Shaping a minibinder for phosphoribosylanthranilate isomerase

A surface that mixes charged side chains, oily patches and exposed backbone poses an awkward chemical problem: a binder must cover the nonpolar parts without stranding polar groups away from water. The site here was such a surface, made largely of helices and loops, on N-(5'-phosphoribosyl)anthranilate isomerase from Alphaproteobacteria, an enzyme of tryptophan biosynthesis.

The target sequence: MTIKIKICGLSSQEQIEMVRVSGAEICGFIFAEPSPRRIEPEYAEKNFFSKAASDIQRVAVFVDADSNYIERCVASVNANIIQLHGDETIDRCVEIKNSFGLPIIKAFGISSELDLASSERYCDVVDYFLFDAKPDIGLYKQRGGLNKTFDWSILENWKGGDYYLSGGLNENNINDAIKFSSASVIDVSSGVENEPGLKDREKIKNFVKLTRMAYERKND

The starting 92-residue minibinder: MSEEEKKKEILYVLKDLEDFLKRIKSSPFNERQLAFYIRMAMRRAEFLKNGEIKGVSEEDIEAFIEWVMNFLKRNFSSEEIKKAMKEAEKEL

This is the structural model for those sequences.
Amino acid sequence: MTIKIKICGLSSQEQIEMVRVSGAEICGFIFAEPSPRRIEPEYAEKNFFSKAASDIQRVAVFVDADSNYIERCVASVNANIIQLHGDETIDRCVEIKNSFGLPIIKAFGISSELDLASSERYCDVVDYFLFDAKPDIGLYKQRGGLNKTFDWSILENWKGGDYYLSGGLNENNINDAIKFSSASVIDVSSGVENEPGLKDREKIKNFVKLTRMAYERKND
Amino acid sequence: MSEEEKKKEILYVLKDLEDFLKRIKSSPFNERQLAFYIRMAMRRAEFLKNGEIKGVSEEDIEAFIEWVMNFLKRNFSSEEIKKAMKEAEKEL
Repeated sequence: MTIKIKICGLSSQEQIEMVRVSGAEICGFIFAEPSPRRIEPEYAEKNFFSKAASDIQRVAVFVDADSNYIERCVASVNANIIQLHGDETIDRCVEIKNSFGLPIIKAFGISSELDLASSERYCDVVDYFLFDAKPDIGLYKQRGGLNKTFDWSILENWKGGDYYLSGGLNENNINDAIKFSSASVIDVSSGVENEPGLKDREKIKNFVKLTRMAYERKND
Repeated sequence: MSEEEKKKEILYVLKDLEDFLKRIKSSPFNERQLAFYIRMAMRRAEFLKNGEIKGVSEEDIEAFIEWVMNFLKRNFSSEEIKKAMKEAEKEL
């Protein structure tokens, strides 16, 4: 079994094609503010919707969005999966699941074992967990894309099943991330960019290659 | 756009709808979820109608709608489809 790779924060048909040729399995589209990678659903629908319907899994990413906005955005990229990266409650996750019938990823910012423990209540509601670096305490509202890692040894105590690992991953740290975690999916955004929102074809190819090599070595 | 490229684009849209319907079919019937799929199909028909894929005819759009309706009839009862259609017409 191989590890899956998600490339998040796509904003053009060219970037979707970069992911497809790299062999990564999952694309992410960010519809949340504030994000330098945020796209508008009208733009996505007009400019790359028809080609986003390839064999790649498509994740629409939100932070505390209402259901009408979720519907518009999911439709605009033909999303297969909804990612909730805000403070969505268990009841909100149930409501979204009932409305759309799509798998749900719930993301949690992790800086301690307490953060991990608090996420366990979602096990009966969401389909996948995503563990990301926690924003610094204070006024920053950006969720995801912080180019920041956390202590992956915290995840050794996780018992809630398969998860996505996110937060500051790049070609320089992916070996350690694979070695010291049990993620089923590796999620990268800024680590394969030249600048926020500008994906680099070679960085994507290298990241995918290194991730799979690291996984194979771990499972020897 | 060539006739071949147009057909390819339409087939991508059809495949995504088919995949969504298969997921819903594997679960207990939920009229809100099926209504969401119907609204997605309507948005796709509007996308085709507005000329974003050049060379799409009224006949192509009618064929798409007929395909959607036939898929629904093959997988759901008349009552289930009627309920979902009513729900799809409501605003969220």

All structures were predicted, and every binding outcome was computed from them rather than measured. Each trial changed the binder and was compared with the incumbent, the best design up to that point.

Trial 1 made F36W and R43M in the binder's second helix. In a word, the prediction was worse, and by a lot. F36 had rested against target E71, V74 and F100, while R43 only grazed the target. The variant could not be placed reliably. Tryptophan may have been too bulky, but neither change was tested alone.

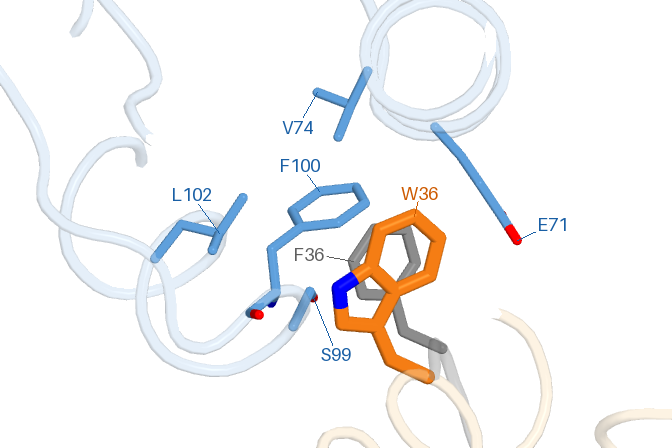
F36W beside target E71, V74 and F100, with the old side chain gray, the new one orange and target residues blue. Dashes in these pictures mark polar contacts in a single prediction; some don't hold up in repeat predictions, and the text doesn't count them.

Trial 2 paired R39H with F47L, also in the second helix. Modelling placed it far below the incumbent, with no dependable binding arrangement. R39 had formed a salt bridge with target E71, and F47 had lain against target E45 and F49. Histidine is shorter and usually uncharged, and leucine has no ring, so either could have mattered.

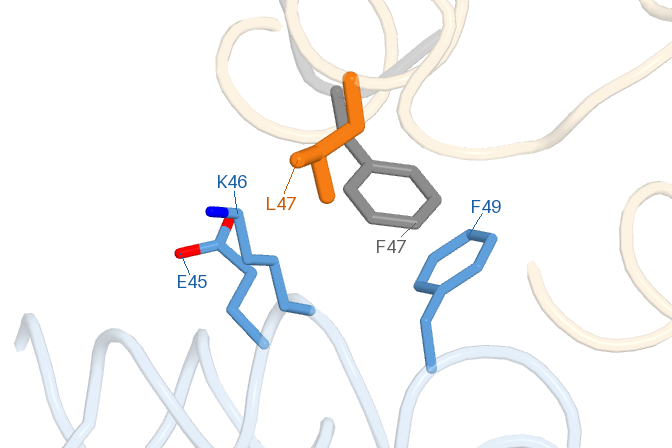
F47L near target E45, K46 and F49.

Trial 3 combined R44Q in the second helix with L92I at the binder's tail. The predicted effect on binding was favorable. Q44 kept arginine's hydrogen bond to target N78 but gave up contacts with target F49 and A75. I92 stayed against target N68 and E71, adding a backbone hydrogen bond with N68. Elsewhere, binder R23 gained a salt bridge to target D127. The credit could not be divided, and both changes were carried forward.

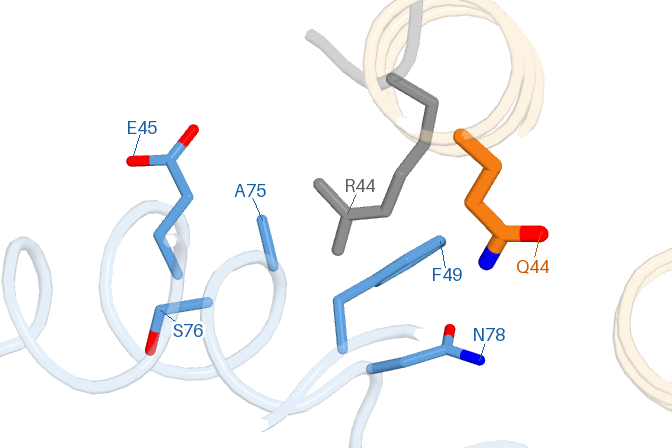
R44Q near target F49, A75 and N78.

Trial 4 made E52V in a binder loop. The computed verdict was neutral. Glutamate had only brushed target K46, and valine settled against target S50. This position seemed to contribute little either way, and the incumbent stayed.

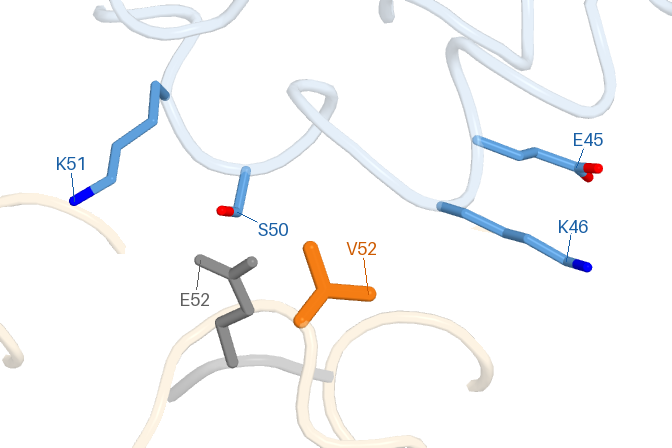
E52V near target K46 and S50.

Trial 5 introduced M40D and R43V in the second helix. The prediction put it far below the incumbent and left its position on the target uncertain. M40 had nestled against target A75 and N78, and R43 had by now formed a salt bridge with target E45. Burying a carboxylate and removing that bridge were both plausible costs.

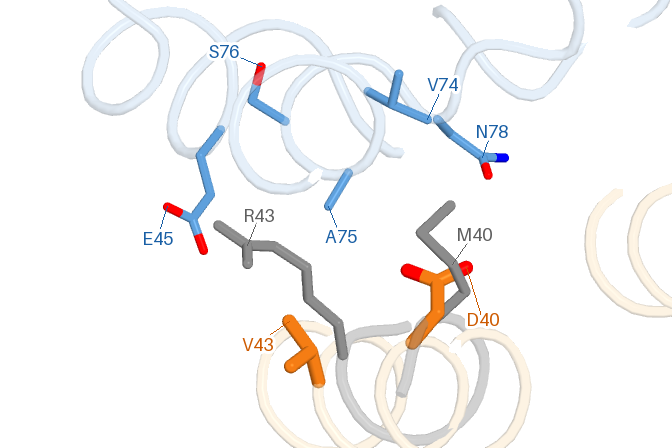
M40D and R43V near target E45, A75 and N78, with the variant laid onto the earlier design's pose.

Trial 6 tried M40Y with the loop change I53L. Its modelled effect on binding was unfavorable. Tyrosine lost methionine's fit against target A75 and N78, only skimming target R58 and N78 through N80. Binder position 53 had no stable contact before or after. A rigid ring perhaps fitted less well than a flexible chain, though I53L could have acted indirectly.

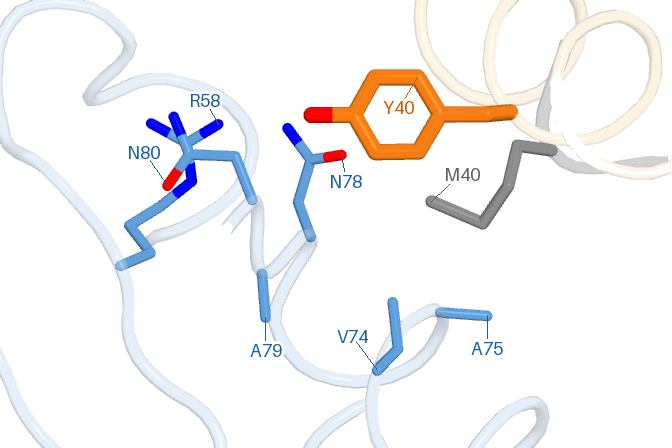
M40Y near target R58, A75 and N78.

Trial 7 made Y12K and R23N in the first helix. The predicted result was much worse, and no trustworthy complex emerged. Y12 had covered target A53 and S54. R23 had hydrogen-bonded to the backbone of target G101, lain along L102 and P103, and paired with D127. Asparagine probably lacked the reach for this, but the lost ring at position 12 was also a suspect.

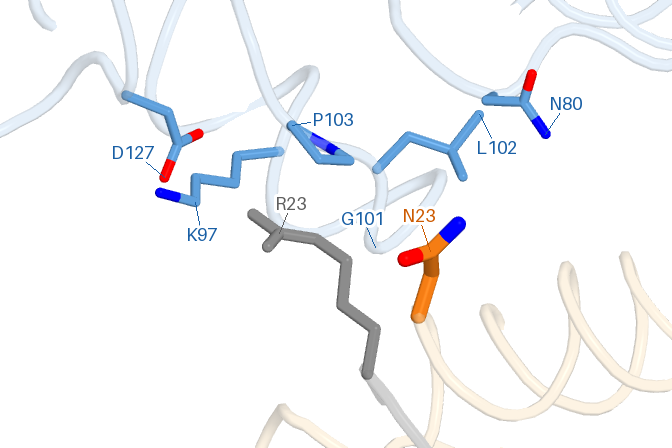
R23N near target G101, L102, P103 and D127.

Trial 8 made Q33S alone, in the second helix. Modelling ranked it far beneath the incumbent and could not settle where it bound. Q33 had hydrogen-bonded to the backbone of target K97 while touching N98 and G101. Serine can also donate a hydrogen bond, but was probably too short to span the gap.

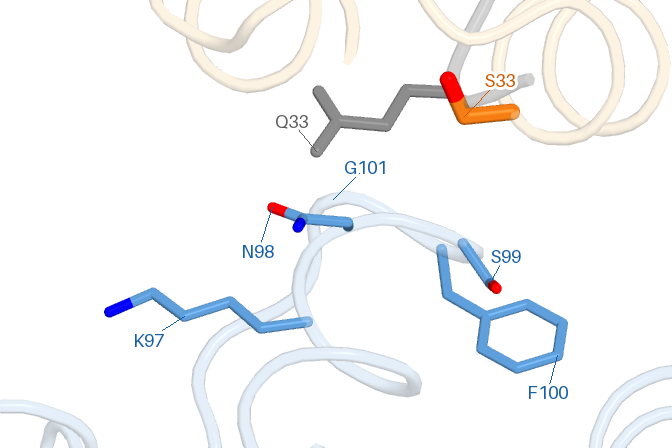
Q33S near target K97, N98 and G101.

Trial 9 made V13L in the first helix. The computed effect on binding was favorable. Valine had scarcely reached target A53, whereas leucine sat against it. The extra carbon likely closed a small nonpolar gap, and L13 joined the incumbent.

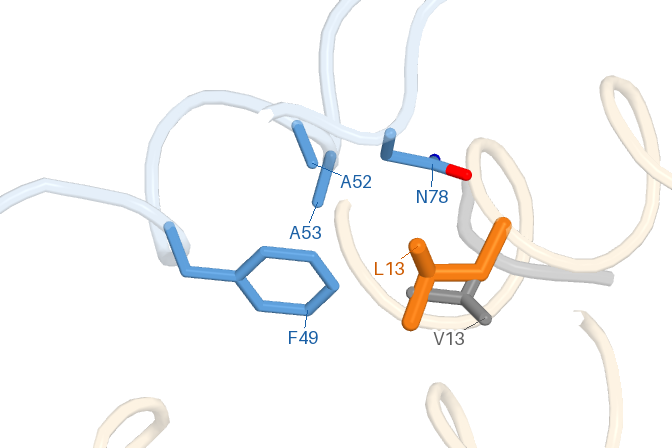
V13L near target F49 and A53.

Trial 10 combined Q33H and F47I. Summed up, the prediction was far worse. H33 kept the backbone hydrogen bond to target K97 and added bonds to N98 and G101. I47 touched target E45 and F49, where phenylalanine had touched F49 and S50. Meanwhile, binder E9 and L13 lost target A53, and binder D16 lost its bond to target N80. Local gains evidently did not make up for what was lost, perhaps because the first helix had shifted.

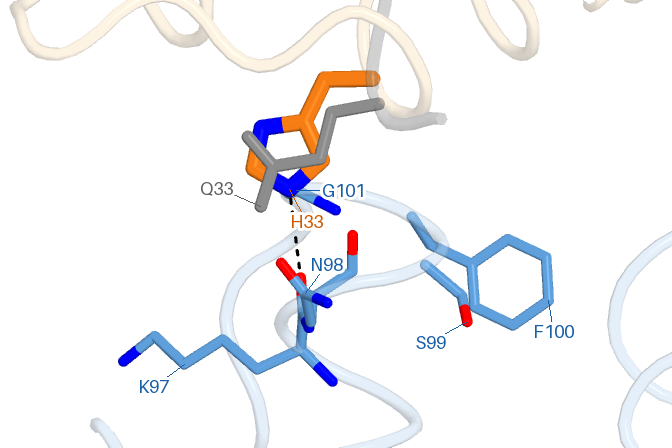
Q33H near target K97, N98 and G101.

Trial 11 made F20T in the first helix. It was predicted to fall far below the incumbent. F20 had spread over target F100, G101 and L102, while threonine only grazed L102. Binder E9 and D16 also lost contacts. A small branched side chain apparently could not cover this patch.

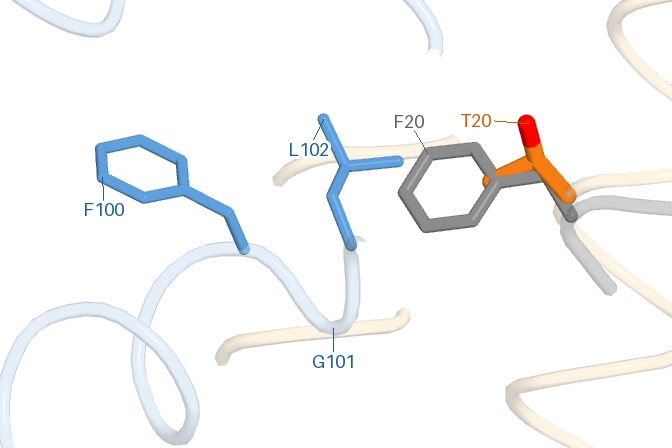
F20T near target F100, G101 and L102.

Trial 12 paired Y12F with D16V in the first helix. The expected effect on binding was favorable. The ring at position 12 moved from target A53, S54 and D55 to F48, S50, K51 and S54. V16 lay against target N78, giving up aspartate's salt bridge to R58 and hydrogen bonds to N78 and N80. Polar groups must shed water to bind, so nonpolar contact may have been the better bargain. Both changes were kept, their separate contributions unknown.

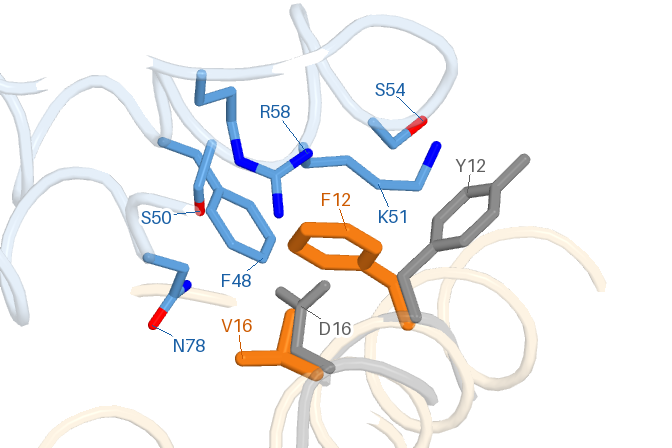
Y12F and D16V near target F48, K51, R58 and N78, with the old binder laid onto the new pose.

Trial 13 made R32K and F47L in the second helix. The computed verdict was worse. Lysine lost arginine's hydrogen bond to target S99. Leucine kept contact with target E45 but lost F48, which phenylalanine had reached. Either loss might have explained the decline.

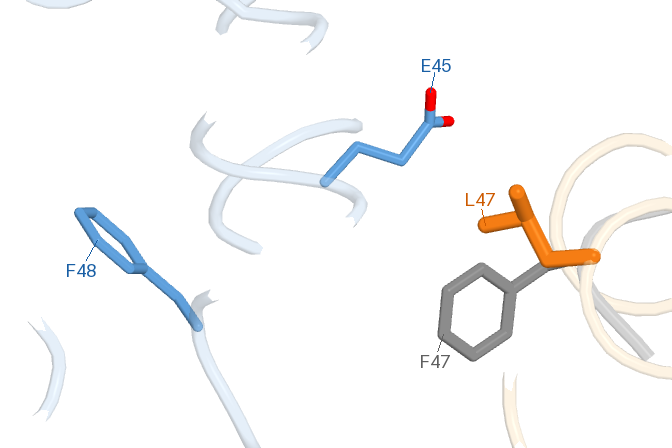
F47L near target E45 and F48.

Trial 14 paired F47L with I24L in the first helix. Modelling placed it far below the incumbent. L47 again lost target F48, while binder position 24 only brushed target G101 with either side chain. The contacts did not explain why this drop was larger than the previous one.

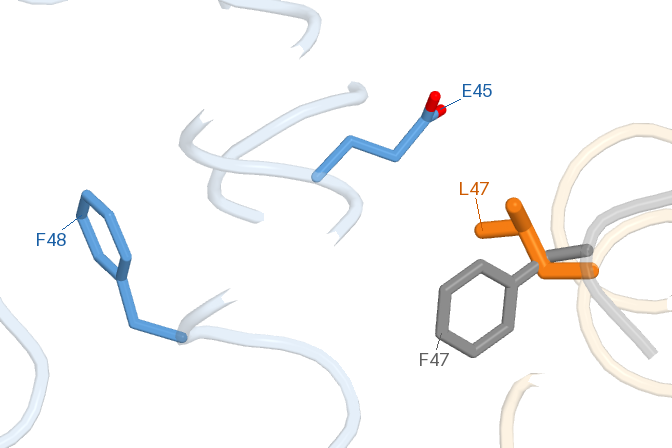
F47L beside target E45 and F48.

Trial 15 made R32K alone. Its predicted effect on binding was essentially nil, and the incumbent stayed. The hydrogen bond to target S99 again disappeared, leaving only glancing contact with N98 and S99. That bond therefore looked dispensable, pointing to F47L as the likely cause of the decline in trial 13.

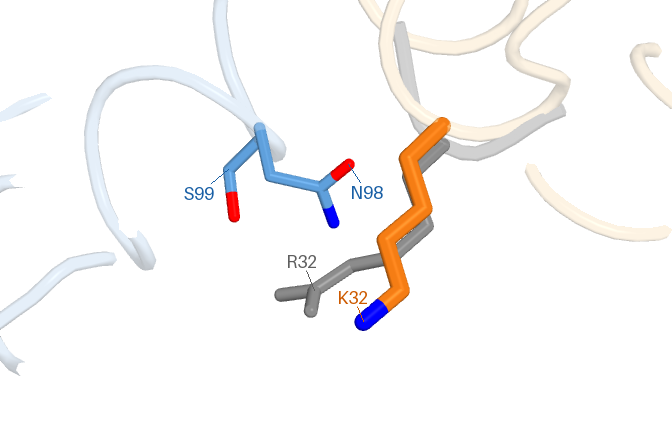
R32K near target N98 and S99.

Trial 16 combined F20H with E91K near the binder's tail. In a word, the prediction was neutral, so neither was kept. H20 stayed against target L102 and traded phenylalanine's contact with F100 for a hydrogen bond to its backbone. K91 skimmed target N68 and E71, where glutamate had made no lasting contact. Set beside F20T, this suggested that a flat ring mattered at position 20, although E91K could have masked a cost.

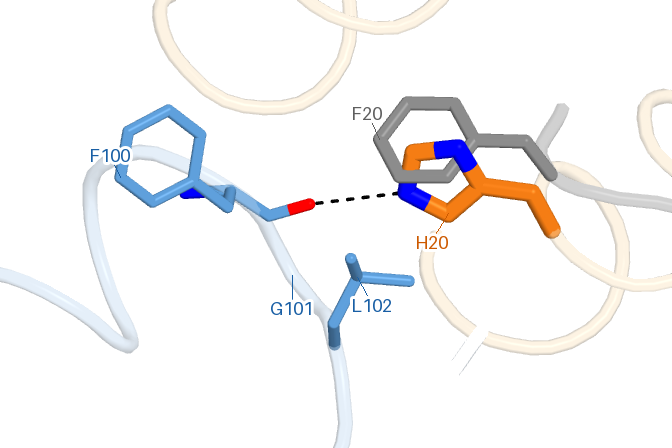
F20H near target F100, G101 and L102.

The best design overall came from trial 12 and carried Y12F, V13L, D16V, R44Q and L92I. It was predicted to bind far better than the starting design, with a confidently modelled interface.

Its sequence: MSEEEKKKEILFLLKVLEDFLKRIKSSPFNERQLAFYIRMAMRQAEFLKNGEIKGVSEEDIEAFIEWVMNFLKRNFSSEEIKKAMKEAEKEI

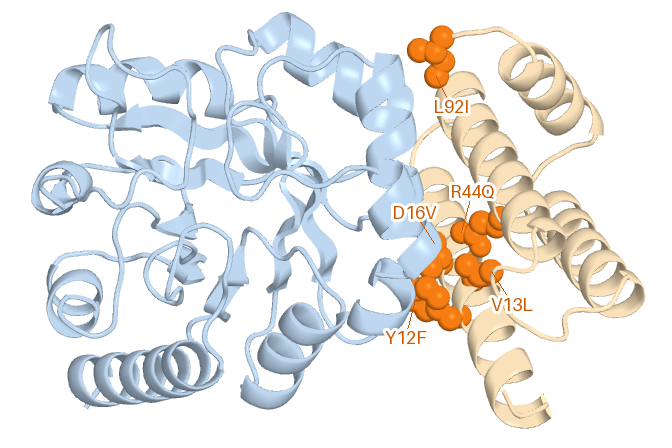
The final complex, with the target pale blue, the binder pale orange and side chains that differ from the start as orange spheres.

The predictions favored nonpolar side chains at binder positions 12, 13 and 16, with F12 and L13 against target F48 and V16 against N78. They favored phenylalanine at 47, also facing target F48, and a ring at 20, over target F100 and L102. Among polar residues, they favored glutamine at 33, long enough to reach the target backbone at K97 and N98.

Support was less direct where changes came only in pairs. The best design held F36 against target V74 and F100, R39 and R43 in salt bridges with target E71, R23 along target G101 to P103, Q44 bonded to target N78, I92 beside target N68, and methionine at 40. Binder positions 32 and 52 tolerated the substitutions tried. The predictions argued against shrinking the side chain at 20 or 33, replacing the ring at 47 with a branched chain and, more tentatively, putting aspartate or tyrosine at 40.